Target, cyclic nucleotide-binding protein from Actinomycetes: MPEDSRPFPPGTLPARLNPALRQQLLALGGIRHYPHGEMLMREAEPYGEVILLLDGFVKITANGEENRLAFLVIRSRGDILGEISAMEQDTHTGTATAAGPVVGRAMSAAAFRSFLEQNPPAAFAVAELVANKLRNSIRRRVEHVDGSVRGRLARVLIELATLWGRPAARGVQLAVGLSQPELAALVAADERSVNRALAELRNMQVVDVGYRRVIVLDLEGLERVAFGNNNRPGGSSS

Starting minibinder: MKKSYLILSAEQMASIMNKLMEAFPLASSDDDDEKYYQEPLNFLGKHVVKRPDGTVTYKIIVKDFFKFLAKFAKHVLI

Backbone model:
């Protein structure tokens, strides 16, 4: 497939492997297509497959108290899903859902484990990536208690626009569609606080918001909200 | 190959362990201290290979290494 010939982003498993090992990884399993909204993996279900993302965006979610969305992270081309469950032979820790059309290479957990056992450099690369996932999960918890909801939301929107933004007529549109509950999970706030923060950013004309659509209209203005002095938590200001 | 080992330099092992330990300077409370500080140290000691020239490497069955990592990864999502 033409998507398989594009370079993989630096830091992803395929990019970390030498060319021979990368070709072996890319020969495991087969190509799968997931339409928008399809689950690639469901929280608490038994391990079975490992999926290497080739194109598109996948939302990883977990529910918290009262069935509220407690966590969301976005995976994209070059990210691997289900590797922790496959190596530990345990259930999945979250649900993976296609956000728009997704193409992945799905391989059996056994084929993935055999690949790592036969190729120690690949095993080290995967171990390093697992450690990175842990560190990033903990860093995100620390970061999201820092500052106002509006400031945290602004920082997240800048990051998403930088990583997965595409030019639009009025600015930079996020390539991944996010609902208000999903934005709330990303910034660790309730939906009402996020809705209020979005309304404020819209009134400032730095973003435009619609159904699962966010456009950054004024990146410099959004940066002022994200990194301005009034967003620092240094003095209990409000 | 039936069984495969990771042979890691001290630098490679430190790269992984530093990431595991980075998040826990403030997690020194409760039941988690033993898990997040002592278990990594015990794991390193169990697998260390100290050569006569003073260099240090680690030899670990691949499956056992991922079992160790998985103890920490249950607190993170896919």
């Amino acid at each position: 497939m033409p998507e398989d010939s594009r370079p993989f982003p630096p830091g992803t498993l395929p990019a970390r492997l030498n060319p021979a090992l990368r070709q072996q990884l890319l020969a495991l399993g087969g190509i799968r297509h997931y339409p928008h909204g399809e689950m690639l993996m469901r929280e608490a279900e038994p391990y079975g497959e490992v999926i290497l993302l080739l194109d598109g965006f996948v939302k990883i979610t977990a529910n918290g108290e009262e069935n509220r969305l407690a966590f969301l992270v976005i995976r994209s081309r070059g990210d691997i899903l289900g590797e922790i469950s496959a190596m530990e032979q345990d259930t999945h820790t979250g649900t993976a859902t296609a956000a728009g059309p997704v193409v992945g290479r799905a391989m059996s957990a056994a084929a993935f484990r055999s690949f790592l056992e036969q190729n120690p450099p690949a095993a080290f690369a995967v171990a390093e990536l697992v450690a990175n996932k842990l560190r990033n999960s903990i860093r995100r918890r620390v970061e999201h208690v820092d500052g106002s909801v509006r400031g945290r939301l602004a920082r997240v929107l800048i990051e998403l626009a930088t990583l997965w933004g595409r030019p639009a007529a009025r600015g930079v549109q996020l390539a991944v569609g996010l609902s208000q509950p999903e934005l709330a999970a990303l910034v660790a706030a309730d939906e009402r606080s996020v809705n209020r923060a979005l309304a404020e950013l819209r009134n400032m004309q730095v973003v435009d918001v619609g159904y699962r659509r966010v456009i950054v209209l004024d990146l410099e203005g959004l940066e002022r909200v994200a990194f301005g002095n009034n967003n620092r938590p240094g003095g209990s200001s409000s | 190959m039936k069984k495969s080992y990771l042979i890691l330099s001290a630098e490679q092992m430190a790269s992984i362990m530093n990431k595991l330990m980075e998040a826990f300077p403030l997690a020194s409370s409760d039941d988690d201290d033993e898990k997040y500080y002592q278990e990594p140290l015990n794991f390193l000691g169990k697998h260390v290979v100290k050569r006569p020239d003073g260099t240090v490497t680690y030899k670990i069955i691949v499956k056992d290494f991922f079992k160790f990592l998985a103890k920490f990864a249950k607190h993170v999502l896919i």

None of these binders has been made or assayed; all structures and binding effects are predictions.

## Design 1: Leu8 and Val76

What does p.Leu8Tyr/p.Val76Phe do to the starting binder? Its Leu8 rests on target Phe124, while its loop residue Val76 touches target Lys133, Leu134 and Ser137 and makes a backbone hydrogen bond to Thr93.

Result: The pair is predicted to weaken binding and is dropped. Tyr8 gains hydrogen bonds to the target backbone, but Phe76 loses Thr93 and Lys133, and binder Leu6 leaves Phe124. The rings may be too bulky.

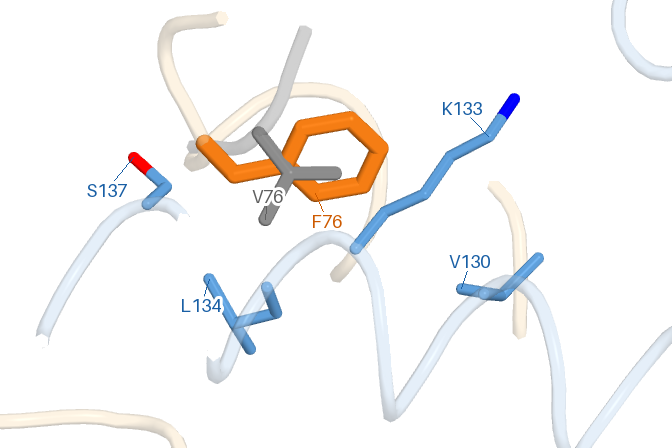
Binder p.Val76Phe, with the old binder laid onto the new pose, shows the old side chain gray, the new orange, and target Lys133, Leu134 and Ser137 blue. Only one of the repeated predictions is pictured each time, with dashes for its possible hydrogen bonds; a bond that most other predictions lack is treated as absent in the text.

## Design 2: Leu69 and Lys74

Binder Leu69 touches target Ala127, and binder Lys74 forms a salt bridge with target Asp90. What follows from p.Leu69Ala/p.Lys74Gln?

Result: Binding is predicted to weaken greatly, so the start is retained. No reliable bound structure emerges; shedding both hydrophobic surface and a charge pair may cost too much.

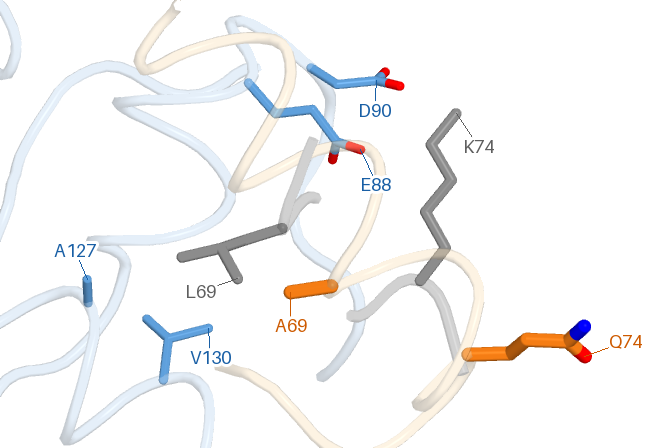
Binder p.Leu69Ala/p.Lys74Gln is shown with target Asp90 and Ala127.

## Design 3: Lys63 and Phe72

How does p.Lys63Glu/p.Phe72Arg fare? In the binder's third helix, Lys63 only grazes target Glu117, as Phe72 does target Leu134.

Result: These edits are predicted to weaken binding and are discarded. Glu63 puts a negative charge near Glu117, a plausible source of repulsion, while Arg72 makes little contact with Leu134.

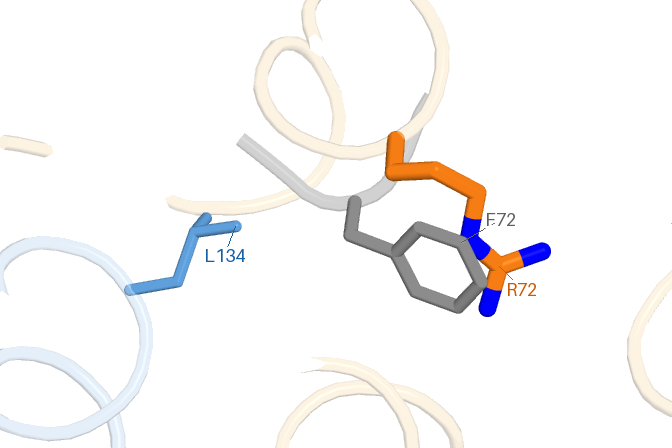
Binder p.Phe72Arg appears with target Leu134.

## Design 4: Lys74 and Leu77

In the binder's tail, Lys74 pairs with target Asp90, and Leu77 lies against target Ile60, Ala62, Phe71 and Thr93. What happens with p.Lys74Leu/p.Leu77Met?

Result: Predicted binding weakens, and neither edit is kept. The salt bridge disappears, Met77 only skims the target, and binder Ile78 loses its backbone bond to Thr93, suggesting a looser tail.

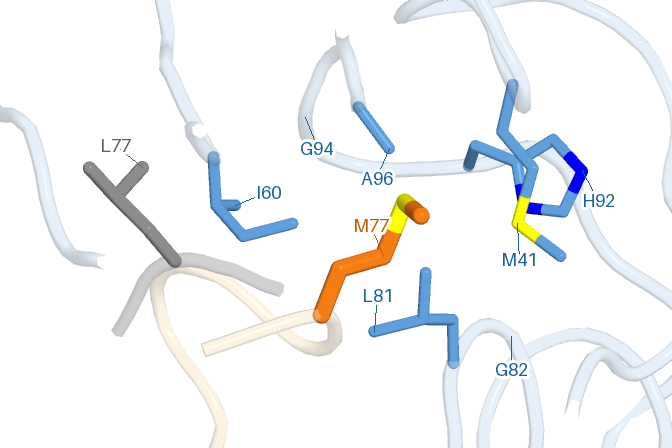
Binder p.Leu77Met is overlaid on the new pose near target Ile60, Leu81 and Gly82.

## Design 5: Leu8 and Lys19

What is the effect of p.Leu8Trp/p.Lys19Gly? Binder Leu8 touches target Phe124; Lys19, in the binder's first helix, forms a salt bridge with target Glu128, hydrogen-bonds to Asn132 and touches Ala131 and Arg135.

Result: The combination is predicted to weaken binding sharply and is set aside. Trp8 still meets Phe124, but Gly19 loses nearly all the lysine's contacts, and binder Glu22 and Ala23 lose contacts too. Flexible glycine may also destabilize the helix.

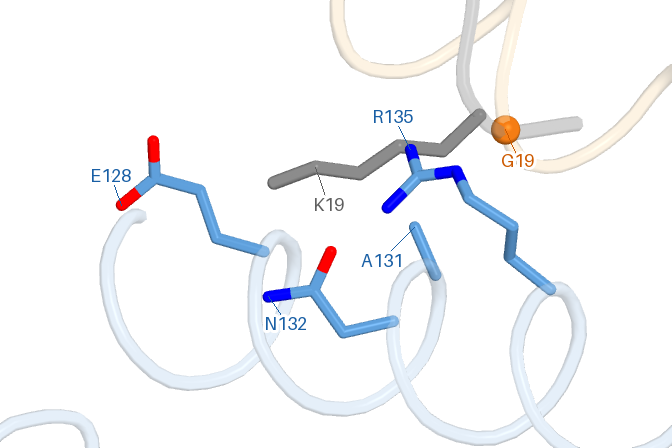
Binder p.Lys19Gly is shown with target Glu128, Ala131, Asn132 and Arg135.

## Design 6: Ala23 and Lys63

Binder Ala23 touches target Ile138, and binder Lys63 brushes target Glu117. What does p.Ala23Met/p.Lys63His do?

Result: Binding is predicted to stay about the same, so the start remains the best design so far. Met23 additionally reaches target Leu134, His63 has no lasting contact, and binder Ile78 loses its bond to target Thr93. Gains and losses may cancel.

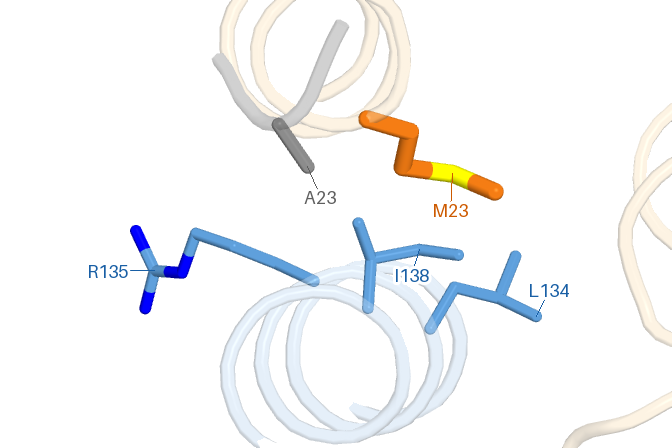
Binder p.Ala23Met appears with target Leu134, Arg135 and Ile138.

## Design 7: Tyr5 and Ile16

What comes of p.Tyr5Met/p.Ile16Glu? Binder Tyr5 just reaches target Pro120, whereas binder Ile16 sits against target Phe124, Ala127 and Glu128.

Result: The edits are predicted to weaken binding severely and are dropped. The binder cannot be placed reliably. Glu16 is the likelier cause, since it would bring a negative charge into a greasy contact beside Glu128.

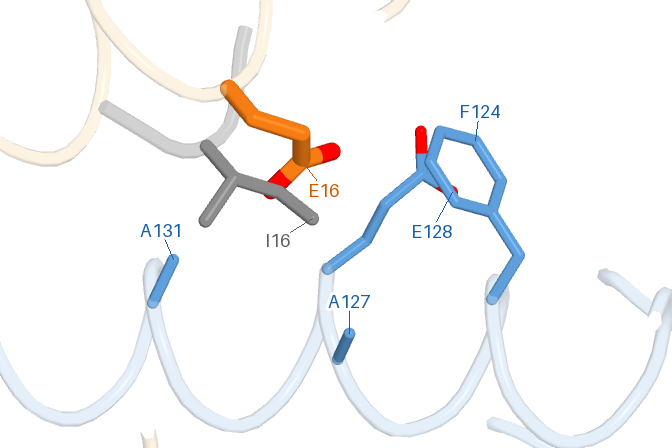
Binder p.Ile16Glu is shown with target Phe124, Ala127 and Glu128.

## Design 8: Phe65 and Leu77

Binder Phe65 meets target Ala127, and binder Leu77 covers target Ile60, Ala62, Phe71 and Thr93. How does p.Phe65Tyr/p.Leu77Ala compare?

Result: Much weaker binding is predicted, and the start stands. The bound arrangement is uncertain, but alanine probably covers too little of the hydrophobic patch, and the tyrosine hydroxyl may be hard to bury.

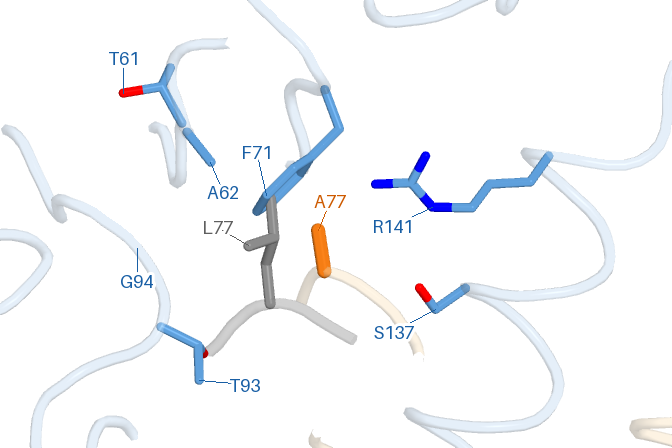
Binder p.Leu77Ala appears with target Ala62, Phe71 and Thr93.

## Design 9: Leu6 and Phe66

What does p.Leu6Glu/p.Phe66Tyr change? Leu6, on the binder's first strand, contacts target Pro120, Ala123 and Phe124; binder Phe66 nestles among target Met87, Leu116, Ala123, Val126 and Ala127.

Result: This pair is predicted to weaken binding greatly and is discarded. No dependable complex emerges. Both edits add polar groups at nonpolar surfaces, where losing their surrounding water is probably costly.

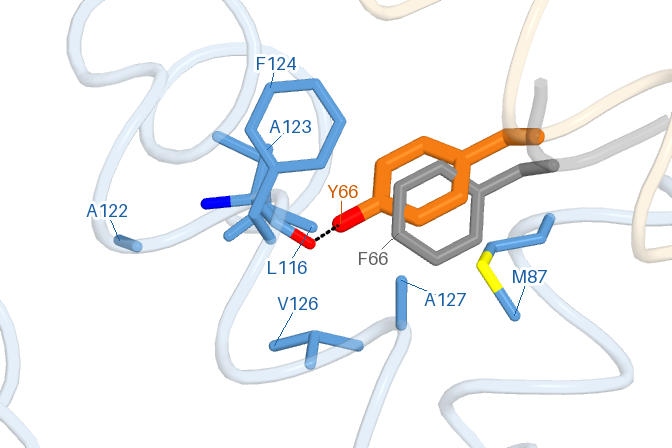
Binder p.Phe66Tyr is shown with target Met87, Leu116 and Val126.

## Design 10: Glu22 and Lys74

Binder Glu22 touches target Arg135 and forms a salt bridge with Arg139, as binder Lys74 does with target Asp90. What follows from p.Glu22Gln/p.Lys74Met?

Result: Binding is predicted to weaken, so neither edit stays. Gln22 hydrogen-bonds to Arg135, but Met74 finds no steady partner. A neutral hydrogen bond probably cannot replace the lost charge pairs.

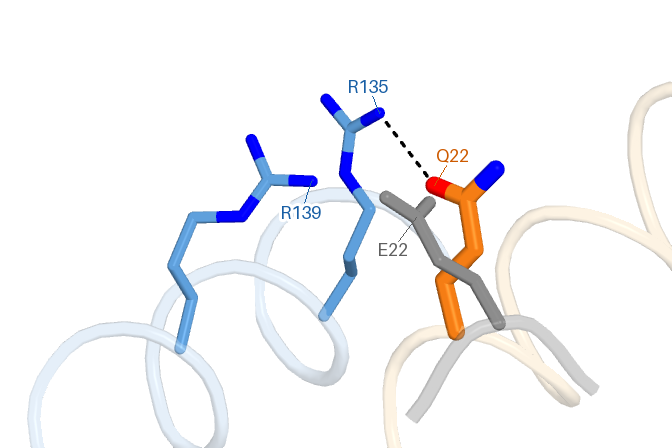
Binder p.Glu22Gln appears with target Arg135 and Arg139.

## Design 11: Gln12 and Lys74

How does p.Gln12Glu/p.Lys74Tyr fare, given that binder Gln12 leans on target Phe124 and binder Lys74 pairs with target Asp90?

Result: It is predicted to weaken binding and is not kept. Glu12 still touches Phe124, while Tyr74 makes no lasting contact. Losing the Asp90 bridge may matter, although Lys74 has not been edited alone.

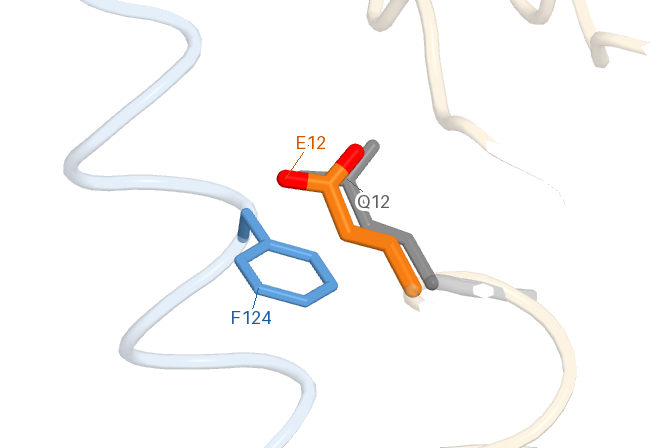
Binder p.Gln12Glu is shown with target Phe124.

## Design 12: Leu6 and Lys74

Binder Leu6 lies on target Pro120, Ala123 and Phe124, and binder Lys74 bridges to target Asp90. What happens with p.Leu6Tyr/p.Lys74Tyr?

Result: Predicted binding weakens sharply, and the edits are dropped. The binder has no trustworthy placement. Design 11 also carries Tyr74 and suffers less, which suggests that tyrosine fits position 6 poorly.

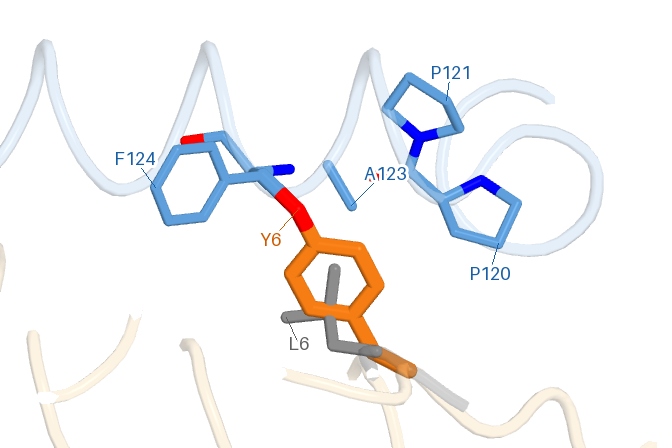
Binder p.Leu6Tyr appears with target Pro120, Ala123 and Phe124.

## Design 13: Phe66 and Ile78

What is the effect of p.Phe66Leu/p.Ile78Val? Binder Phe66 contacts target Met87, Leu116, Ala123, Val126 and Ala127. Binder Ile78 touches target Met41, Ile60, Leu81, His92 and Gly94, with backbone bonds to Thr93 and Lys133.

Result: Predicted binding is essentially unchanged, and the start is retained. Leu66 keeps Met87, Leu116 and Ala123; Val78 keeps Leu81 and the Thr93 bond. New packing by binder Val62, Leu69 and Ala70 may compensate for the smaller side chains.

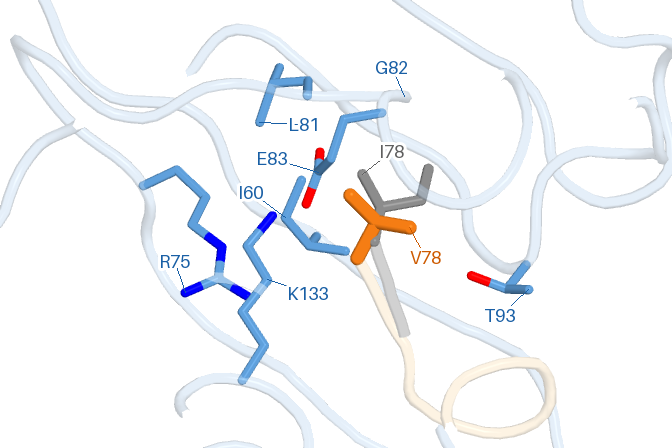
Binder p.Ile78Val is shown with target Ile60, Leu81, Thr93 and Lys133.

## Design 14: Phe72 and His75

Binder Phe72 skims target Leu134, and binder His75 lightly touches target Ser137 and Arg141. What does p.Phe72Leu/p.His75Lys do?

Result: The pair is predicted to weaken binding and is set aside. Neither new residue holds a contact, and binder Leu77 leaves target Phe71. Repulsion between Lys75 and Arg141 might shift the tail.

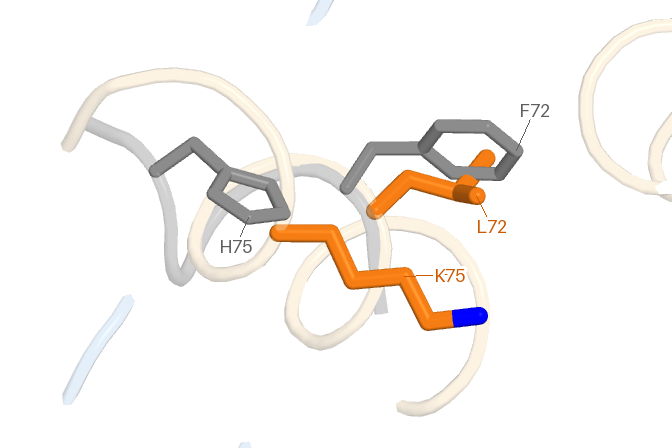
Binder p.Phe72Leu/p.His75Lys is overlaid on the new pose, with no target residue close enough to draw.

## Design 15: Val62 and Lys63

What comes of p.Val62Ile/p.Lys63Arg? In the binder's third helix, Val62 rests on target Glu117 and Ala123, and Lys63 grazes Glu117.

Result: The edits are predicted to strengthen binding, and both carry forward as the best design so far. Ile62 and Arg63 keep the same partners, so the contacts do not explain the gain. Isoleucine may fill the space better while arginine preserves the positive charge.

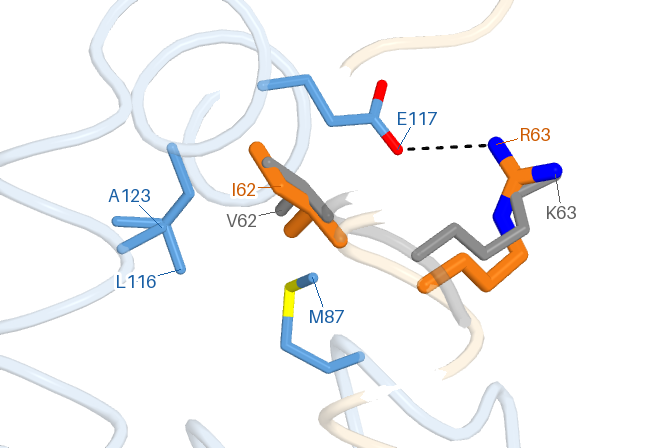
Binder p.Val62Ile/p.Lys63Arg appears with target Glu117 and Ala123.

## Design 16: Met1 and Val76

In design 15, binder Met1 has no steady contact and binder Val76 touches target Leu134. What does adding p.Met1Ser/p.Val76Gly do?

Result: Binding is predicted to strengthen, making this the best design so far. Gly76 forms a backbone-to-backbone hydrogen bond with target Thr93, binder His75 reaches target Ala62, and the backbone of binder Ile78 bonds to target Arg75. Glycine's flexibility probably lets the tail settle against the target's strands. Ser1 still lacks a partner, though its contribution cannot be excluded.

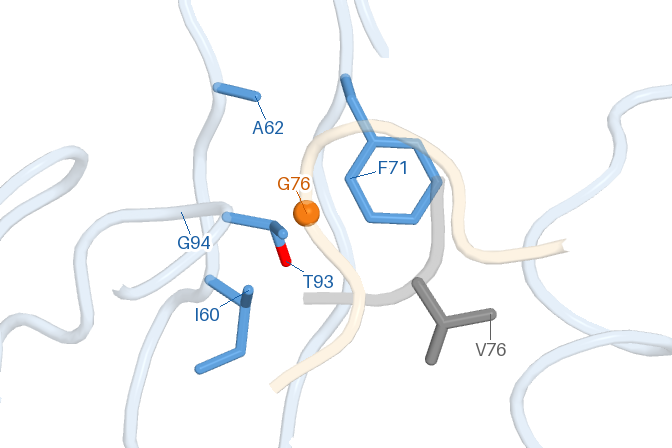
Binder p.Val76Gly is overlaid on the new pose near target Ala62, Phe71 and Thr93.

## Design 17: Leu26 and Phe65

How does design 16 respond to p.Leu26Asn/p.Phe65Trp? Its loop residue Leu26 has no lasting target contact, and its Phe65 meets target Ala127.

Result: The pair is predicted to weaken binding severely and is discarded. No reliable complex is available to explain this, but tryptophan, like tyrosine in design 8, may be too large for position 65.

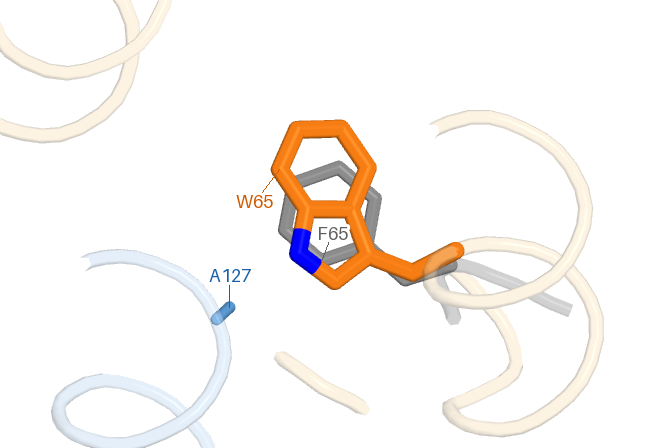
Binder p.Phe65Trp is shown with target Ala127.

## Design 18: Lys19 and Phe66

In design 16, binder Lys19 pairs with target Glu128 and touches Ala131, Asn132 and Arg135; binder Phe66 contacts target Met87, Leu116, Val126, Ala127 and Val130. What follows from p.Lys19Ala/p.Phe66Lys?

Result: Binding is predicted to weaken greatly, and neither edit is kept. The binder's position is uncertain. Removing a salt bridge while pushing a charge into a hydrophobic pocket is the likely problem.

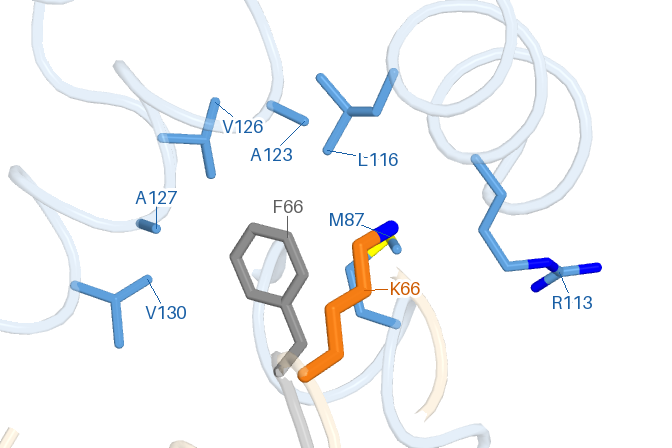
Binder p.Phe66Lys is laid onto the earlier design's pose near target Met87, Leu116, Val126 and Val130.

## The final design

The best overall is design 16, carrying p.Met1Ser/p.Val62Ile/p.Lys63Arg/p.Val76Gly. It is predicted to bind far more strongly than the start, and its interface is modelled with confidence.

Final sequence: SKKSYLILSAEQMASIMNKLMEAFPLASSDDDDEKYYQEPLNFLGKHVVKRPDGTVTYKIIIRDFFKFLAKFAKHGLI

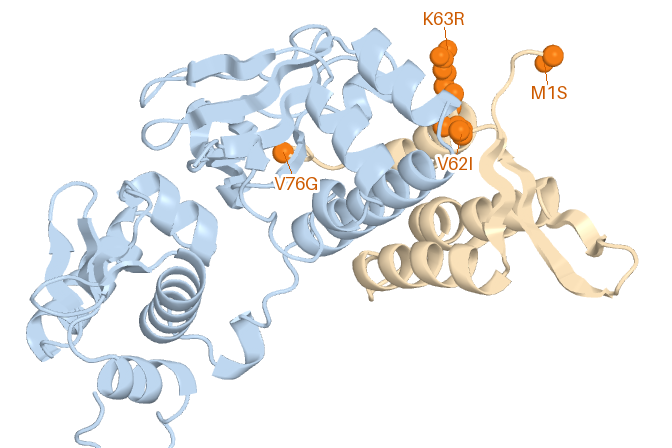
The final complex shows the target pale blue, the binder pale orange, and side chains that differ from the start as orange spheres.

## What this target wants

The predictions favor hydrophobic binder residues at positions 6, 16, 62, 65, 66 and 69, facing the target helix around Ala123, Phe124 and Ala127. Position 66 appears to accept phenylalanine or leucine, while leucine at 6 and phenylalanine at 65 fare better than larger rings.

Around this core, they favor complementary charges: binder Lys19 against target Glu128, binder Glu22 near target Arg135 and Arg139, and binder Arg63, alongside Ile62, near target Glu117. Every design replacing binder Lys74 has weaker predicted binding, although its salt bridge is not among the final contacts. In the tail, they favor glycine at 76, bonding to the target's Thr93 backbone, followed by leucine and a branched hydrophobic residue.

Because all edits come in pairs, these individual preferences are inferences. The predictions argue against charges or hydroxyls in the hydrophobic core, an acid beside target Glu117, a bulky ring at binder position 76, and trimming binder Lys19 or Leu77.